# Nanobody design against a Campylobacterales cytochrome c domain protein

The target was a cytochrome c domain-containing protein from Campylobacterales, and the sequence used may represent just one domain of it.

Target sequence: MRTFYATVALTLLTASSMLNAATYKGQKIYIETCKECHGGGQALAASKKQRIWAKMMDNQGEKLAQIHLNSKKADASWPYFNSKTYTKNAKHLEDFLVEYAADSGNVPACN

The site was mostly helical, taking in target residues Glu32, Thr33, Glu36, Cys37 and much of the stretch from Lys72 to Thr85. The binder was a 113-residue nanobody (VHH), numbered sequentially along its chain rather than by an antibody scheme.

Starting design: EVQLVESGGGVVQPGGSLRLSCVASRIISSDNAMAWYRQTPGNQRDWLATIQSGKPLRYADSVKGRFTVSRDNAKNTVYLQMNSLRPEDTALYYCRDYDTLYWGQGTLVTVSS

The predicted pose of the binder on its target:
Amino acid sequence: MRTFYATVALTLLTASSMLNAATYKGQKIYIETCKECHGGGQALAASKKQRIWAKMMDNQGEKLAQIHLNSKKADASWPYFNSKTYTKNAKHLEDFLVEYAADSGNVPACN
Amino acid sequence: EVQLVESGGGVVQPGGSLRLSCVASRIISSDNAMAWYRQTPGNQRDWLATIQSGKPLRYADSVKGRFTVSRDNAKNTVYLQMNSLRPEDTALYYCRDYDTLYWGQGTLVTVSS
């Protein structure tokens, strides 16, 4: 309750710092694994609302992985989506996509 | 700093063979995927083969039956044995480690008569 809220508030401040770091990490992951095919990550993130990204990235990004793994045209991505590195970092990628989603209020950088 | 160094590229006649090596400068976890790619000018990198401990080897249709990926964990080395080479296999060949997400520098393979 009030003591738990105070602990949660301190955790939120720490989580806010970690979310900022996770947002940068998610953008780095996007650049290294997604940008070659999809172009600018902030522009791609702005193509969908926050709830759509969150739903796609549920369960360690399972839906996003299945979309790519079920597409022969995306076969260059298959080593990544089959890796533990993807599932480990899926939350970081989600944080980046949600941060720049269509309804986030953030303006994507060109390109 | 982790680096991946590809080697073994060169000029070979159609129908010939080459063995590429990818050596990592630091120990790489065997639980992560290591993959081979190739790239021609003006195009995106094409995936060729994946090796990961405990998982079946995977190959792109264009190289299946001709290329074989293998790993020597004691040497931090992944190999790509390329047989029955064709002119369309001419490319810059890269390896990638999916723990660090780094690319190697590439090794050039030219298949020409």

All structures and changes in binding described here were computed, and none was checked by measurement.

In the starting model, the nanobody's framework residues Tyr37 and Trp47 lay against the target's Ala76 region, while Gln44 met target Glu36 and Asp61 paired with target Lys72. CDR1 and CDR3 supplied the other contacts. Each variant mutated the best design so far and was compared with it.

## Lys55→Asp, Asp99→Gln and Leu101→Tyr

Predicted affinity was lower with Lys55→Asp in CDR2 plus Asp99→Gln and Leu101→Tyr in CDR3, so the starting design stayed. Lys55 had only grazed target Asn82, and Asp99 target Thr85 and Lys88, but Leu101 had packed against target Thr33 and Tyr80. A larger, polar ring may have fitted poorly there, though the variant could not be placed reliably.

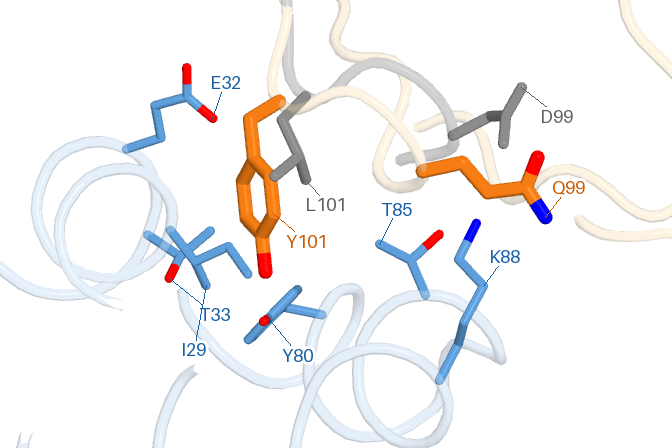
Leu101→Tyr and Asp99→Gln overlaid on the earlier pose, with old side chains gray, new ones orange and target residues, including Thr33, Tyr80 and Thr85, blue. Each close-up shows one of several predicted models, with close polar atoms joined by dashes; the description keeps to bonds found in a majority of the models.

## Met34→Leu, Leu57→Pro and Thr100→Arg

Combining Met34→Leu (CDR1), Leu57→Pro (CDR2) and Thr100→Arg (CDR3) lowered predicted affinity. None of the original residues touched the target consistently and the variant's placement was uncertain, so contacts did not explain the loss. An indirect effect on loop shape was possible, since proline restricts the backbone.

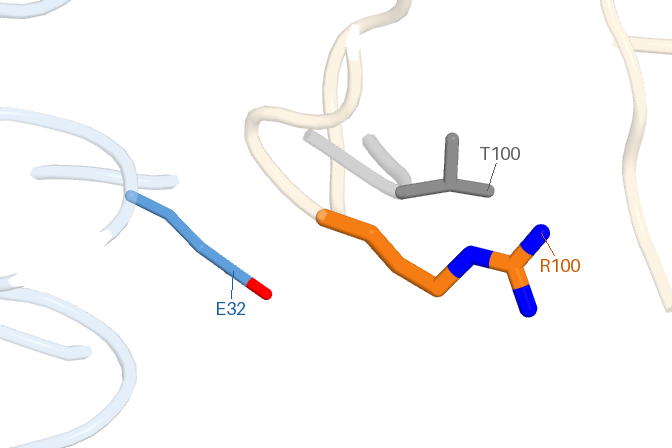
Thr100→Arg overlaid on the earlier pose near target Glu32.

## Asp31→Pro and Asp99→Glu

The variant with Asp31→Pro in CDR1 and Asp99→Glu in CDR3 had lower predicted affinity. Both aspartates had lain at the edge of the interface, near target Lys84 and Lys88 respectively. No dependable binding arrangement emerged. Glutamate preserved the negative charge, whereas proline removed it and may have distorted CDR1.

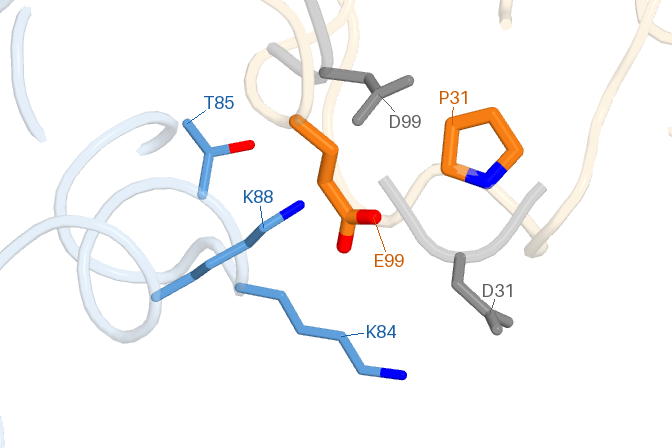
Asp99→Glu and Asp31→Pro with target Lys84, Thr85 and Lys88.

## Ala33→Phe and Thr50→Met

Ala33→Phe in CDR1 with Thr50→Met in CDR2 also gave lower predicted affinity. Both original side chains had just brushed target Pro79. Enlarging them could have filled space there, but the model found no clear way to seat the variant, perhaps because the rigid phenyl ring needed too much room.

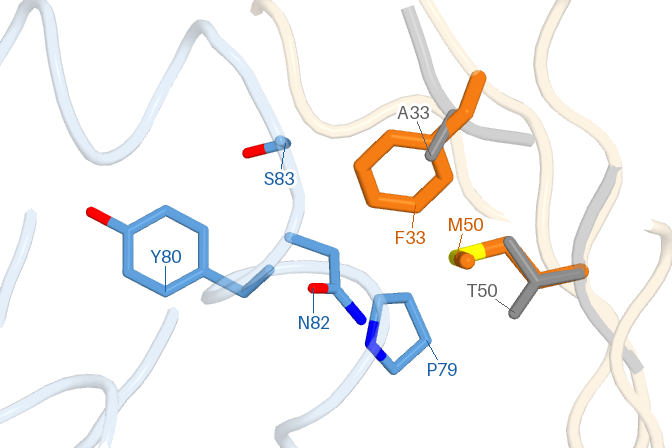
Ala33→Phe and Thr50→Met overlaid on the earlier pose beside target Pro79, Asn82 and Ser83.

## Tyr98→Phe and Asp99→Glu

With Tyr98→Phe and Asp99→Glu in CDR3, predicted affinity was much higher, and this variant became the best design so far. Phe98 kept tyrosine's packing against target Pro79 and Tyr80 and its backbone hydrogen bond to target Thr85. Glu99 formed a backbone hydrogen bond to Thr85, which Asp99 had only skimmed. In the framework, Gln44 gained contact with target Cys37, and Arg45 a salt bridge to target Glu36.

Burying a hydroxyl without a partner is costly, so removing it may have helped the ring settle. Asp99→Glu had not improved the design alongside Pro31, but neither CDR3 mutation was tested alone, and the gain belonged to the pair.

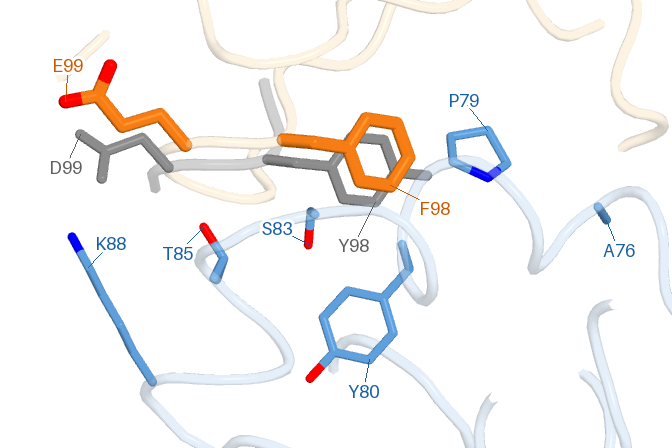
Tyr98→Phe and Asp99→Glu with target Pro79, Tyr80 and Thr85.

## Phe98→Tyr and Glu99→His

Predicted affinity fell sharply with Phe98→Tyr and Glu99→His. The variant restored the hydroxyl near target Pro79 and Tyr80 and removed the acid from the residue bonded to target Thr85. Its position on the target was unresolved. Tyrosine had been compatible with the starting interface, so histidine may have shared responsibility.

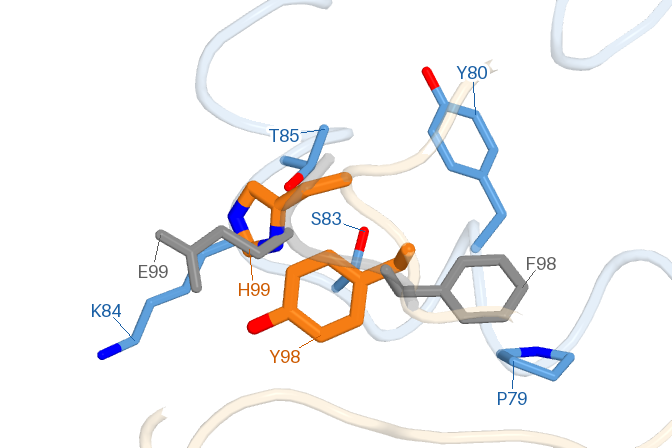
Phe98→Tyr and Glu99→His overlaid on the earlier pose near target Pro79, Tyr80 and Thr85.

## Asn32→Asp, Arg96→His and Phe98→Ser

Asn32→Asp in CDR1, together with Arg96→His and Phe98→Ser in CDR3, made predicted affinity much lower. CDR1 actually gained contacts: Asp32 and Asp31 formed salt bridges with target Lys84, and Ala33 met target Ser83.

However, His96 lost arginine's hydrogen bond to the backbone of target Glu32. Ser98 still touched target Pro79 but gave up Tyr80 and the bond to Thr85. Framework Arg45 also let go of target Glu36, and Gln44 of target Cys37. New charge pairs at the rim apparently could not make up for these losses.

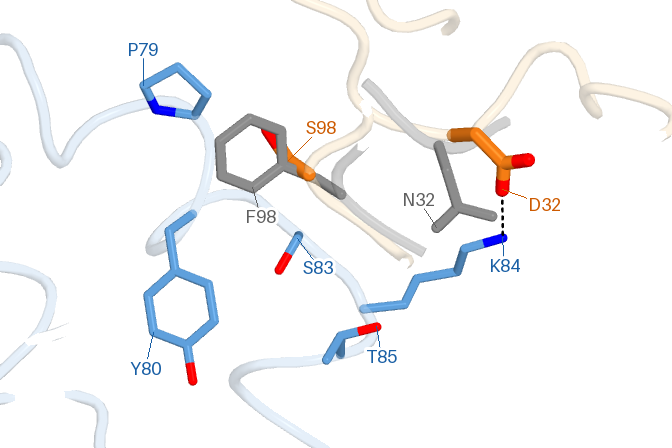
Phe98→Ser and Asn32→Asp with target Pro79, Tyr80 and Lys84.

## Asp31→Glu and Arg96→Ile

Much lower predicted affinity followed Asp31→Glu and Arg96→Ile, and the complex could not be modelled with confidence. Asp31 had no steady partner in the best design so far, which made position 96 the likelier cause. Isoleucine's side chain could not replace arginine's hydrogen bond to the target's Glu32 backbone.

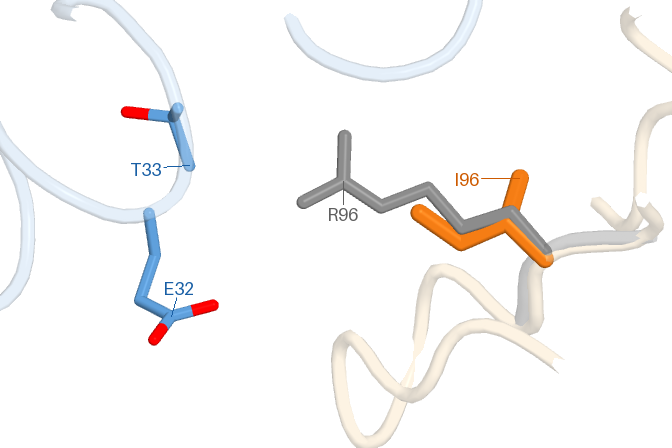
Arg96→Ile overlaid on the earlier pose beside target Glu32 and Thr33.

## Asp31→Tyr and Arg96→Thr

For Asp31→Tyr with Arg96→Thr, predicted affinity was again far lower. No trustworthy placement was found. Threonine can donate a hydrogen bond, but it was probably too short to reach target Glu32. The bulky tyrosine's effect on CDR1 could not be separated out.

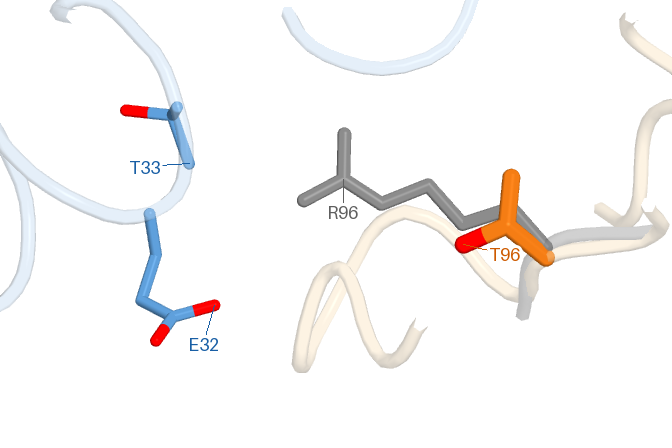
Arg96→Thr overlaid on the earlier pose near target Glu32 and Thr33.

## Ala35→Val, Phe98→Tyr and Glu99→His

Ala35→Val in CDR1, combined with Phe98→Tyr and Glu99→His, left predicted affinity far below that of the best design so far. Ala35 had rested against target Pro79, and the variant's arrangement was uncertain. Because the CDR3 pair had already caused a large drop, this showed only that valine did not rescue it.

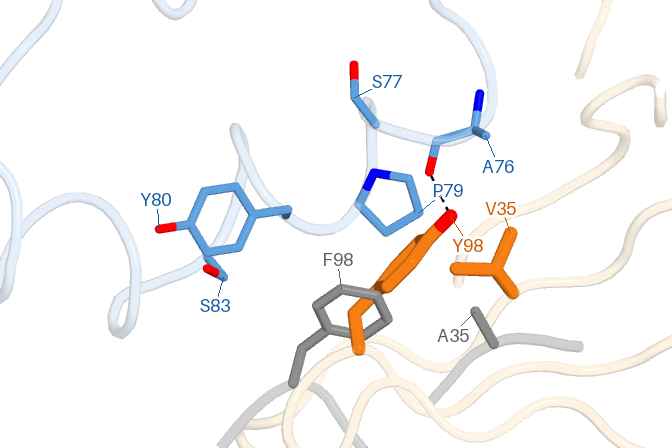
Phe98→Tyr and Ala35→Val with target Ala76, Pro79 and Tyr80.

## Asp31→Thr, Arg96→Gln and Glu99→Leu

The combination of Asp31→Thr, Arg96→Gln and Glu99→Leu had much lower predicted affinity and no well-defined binding mode. Glutamine offered a shorter, uncharged donor to target Glu32. Leucine could in principle have kept the backbone bond to target Thr85, but it put a hydrophobic group near the target's lysines.

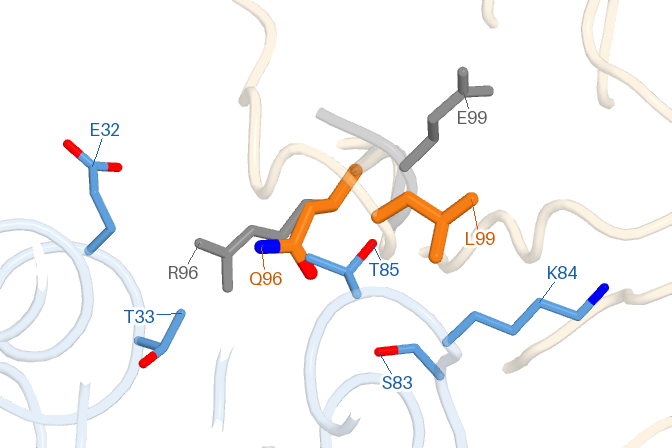
Arg96→Gln and Glu99→Leu overlaid on the earlier pose near target Glu32, Lys84 and Thr85.

## Arg96→Leu and Phe98→Glu

Predicted affinity dropped steeply with Arg96→Leu and Phe98→Glu. The model could not settle on a complex, but both mutations seemed chemically mismatched. Leucine offered no side-chain donor to target Glu32, and glutamate brought a charge to where the phenyl ring had covered target Pro79 and Tyr80.

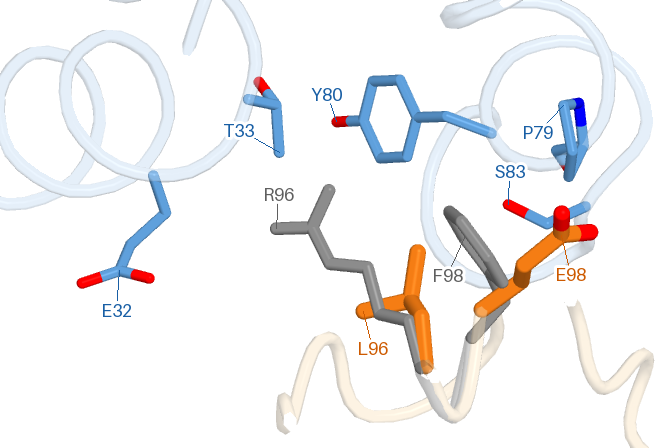
Phe98→Glu and Arg96→Leu overlaid on the earlier pose with target Glu32, Pro79 and Tyr80.

## Arg96→Lys, Phe98→Ile and Glu99→Thr

Arg96→Lys, Phe98→Ile and Glu99→Thr together gave far lower predicted affinity, with no reliable placement. Lysine retained positive charge and isoleucine retained hydrophobicity, so those properties were not enough in this combination. Arginine's broad guanidinium group may have mattered at target Glu32, as may the flat ring against target Pro79 and Tyr80.

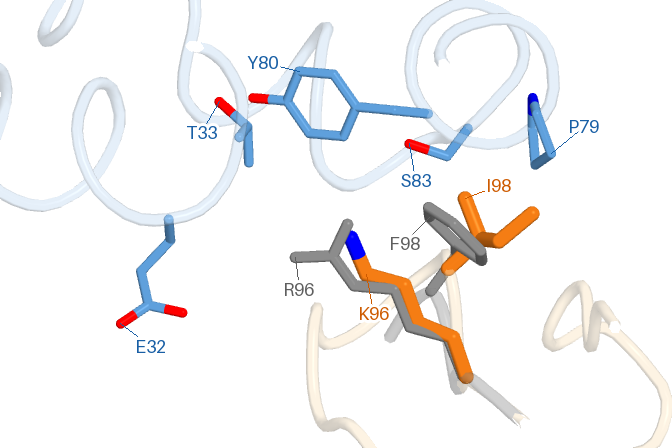
Phe98→Ile and Arg96→Lys overlaid on the earlier pose with target Glu32, Pro79 and Tyr80.

## Asn32→Leu, Phe98→Ser and Leu101→Val

With Asn32→Leu, Phe98→Ser and Leu101→Val, predicted affinity was much lower. Asn32 had been marginal, but Phe98 and Leu101 had both packed against target Tyr80, with Leu101 also touching target Thr33 and Thr85. Shrinking both probably left that surface poorly covered, although the variant's contacts could not be determined.

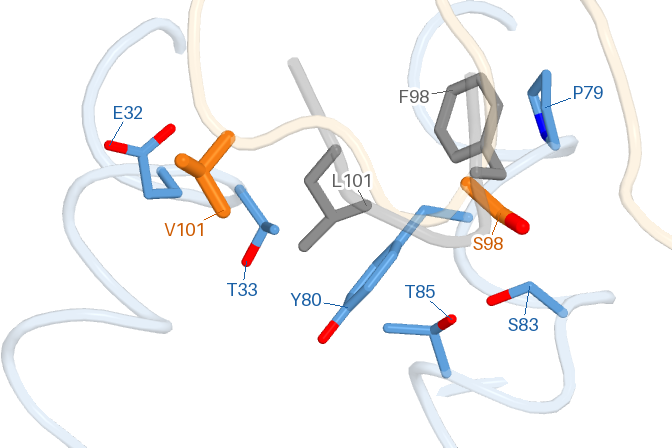
Phe98→Ser and Leu101→Val overlaid on the earlier pose near target Thr33, Pro79 and Tyr80.

## Phe98→Tyr, Glu99→Arg and Leu101→Asp

A large fall in predicted affinity came with Phe98→Tyr, Glu99→Arg and Leu101→Asp, and the binding geometry was unclear. Besides restoring the hydroxyl, the variant put positive charge near target Lys88 and replaced leucine's packing against target Thr33 and Tyr80 with an acid. Any of these could have contributed.

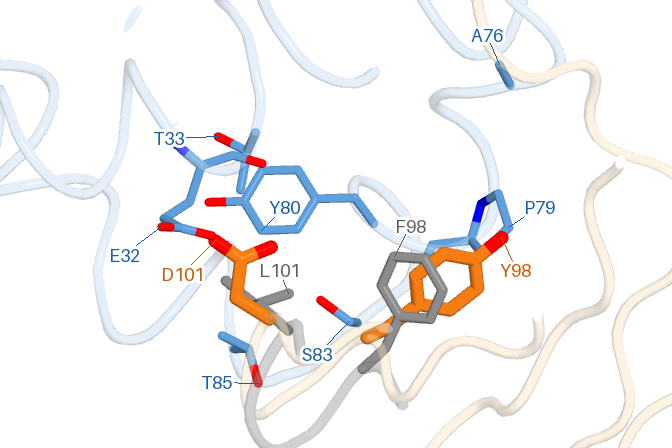
Phe98→Tyr and Leu101→Asp overlaid on the earlier pose with target Thr33, Pro79 and Tyr80.

## Asp31→Phe, Arg96→Gly and Leu101→Phe

The variant carrying Asp31→Phe, Arg96→Gly and Leu101→Phe had far lower predicted affinity and no convincing fit. Glycine removed the side chain that had reached target Glu32. Phenylalanine may have crowded target Thr33 and Tyr80, but the simultaneous loss of Arg96 obscured its effect.

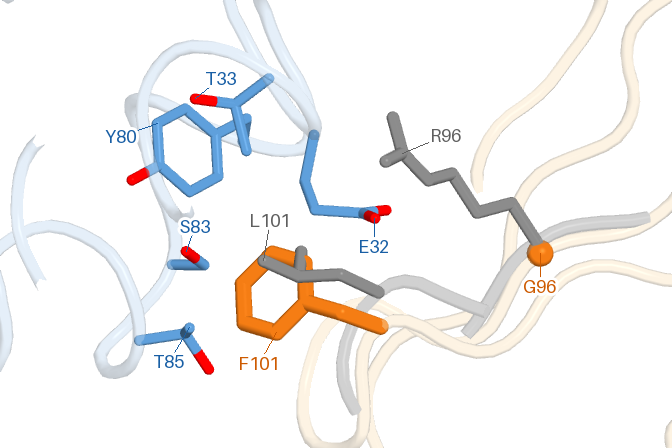
Leu101→Phe and Arg96→Gly overlaid on the earlier pose near target Glu32, Thr33 and Tyr80.

## Asn32→Ser, Ala33→Val and Thr50→Met

Predicted affinity was higher with Asn32→Ser and Ala33→Val in CDR1 and Thr50→Met in CDR2, and these mutations were kept. Val33 packed against target Pro79, Asn82 and Ser83, where alanine had made no steady contact. Met50 turned a glancing touch on Pro79 into packing, while Ser32 lost asparagine's faint contact with target Thr85.

Nearby, Asp31 gained a salt bridge to target Lys84, Gln52 a hydrogen bond to the target's Asn82 backbone, and Arg58 packing against target Trp78. The Gln44 contact with target Cys37 and the Arg45 salt bridge to target Glu36 were lost.

Met50 had also appeared in the unfavorable Phe33 variant, suggesting that valine suited the space better than a ring. The other residues differed too, however, so no single mutation could be credited.

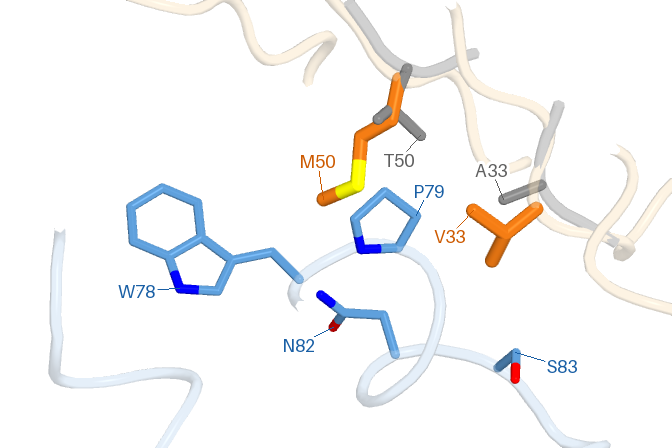
Ala33→Val and Thr50→Met with target Trp78, Pro79, Asn82 and Ser83.

## The final design and the target's preferences

The best design overall carried Asn32→Ser, Ala33→Val, Thr50→Met, Tyr98→Phe and Asp99→Glu. Its predicted affinity was much higher than the starting design's, and its interface was modelled confidently.

Final design: EVQLVESGGGVVQPGGSLRLSCVASRIISSDSVMAWYRQTPGNQRDWLAMIQSGKPLRYADSVKGRFTVSRDNAKNTVYLQMNSLRPEDTALYYCRDFETLYWGQGTLVTVSS

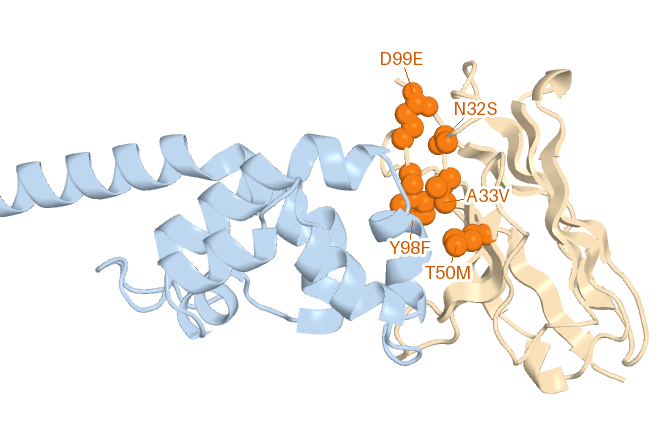
The final complex, with the target pale blue, the nanobody pale orange and side chains that differ from the start shown as orange spheres.

The predictions favored close, nonpolar packing around target Pro79 and Tyr80. The nanobody supplied this with a plain aromatic ring at 98, leucine at 101, small side chains at 33 and 35 (valine and alanine), flexible methionine at 50 and the unchanged Trp47.

Polar contacts surrounded that core. Binder Arg96 reached the target's Glu32 backbone, and every variant that replaced it had much lower predicted affinity, though always alongside other mutations. Phe98 and Glu99 made backbone hydrogen bonds to target Thr85, and Asp31 and Asp61 paired with target Lys84 and Lys72. Framework Tyr37, Gln44 and Arg45, never mutated, held target Ala76 and Glu36.

The predictions argued against replacing Arg96, putting small or charged residues at 98 or 101, removing the acid at 99, or placing a bulky ring at 33, with the caveat that each came from combined mutations. They favored keeping the CDR3 packing intact and modestly filling the space beside target Pro79 over trading that packing for salt bridges at the rim.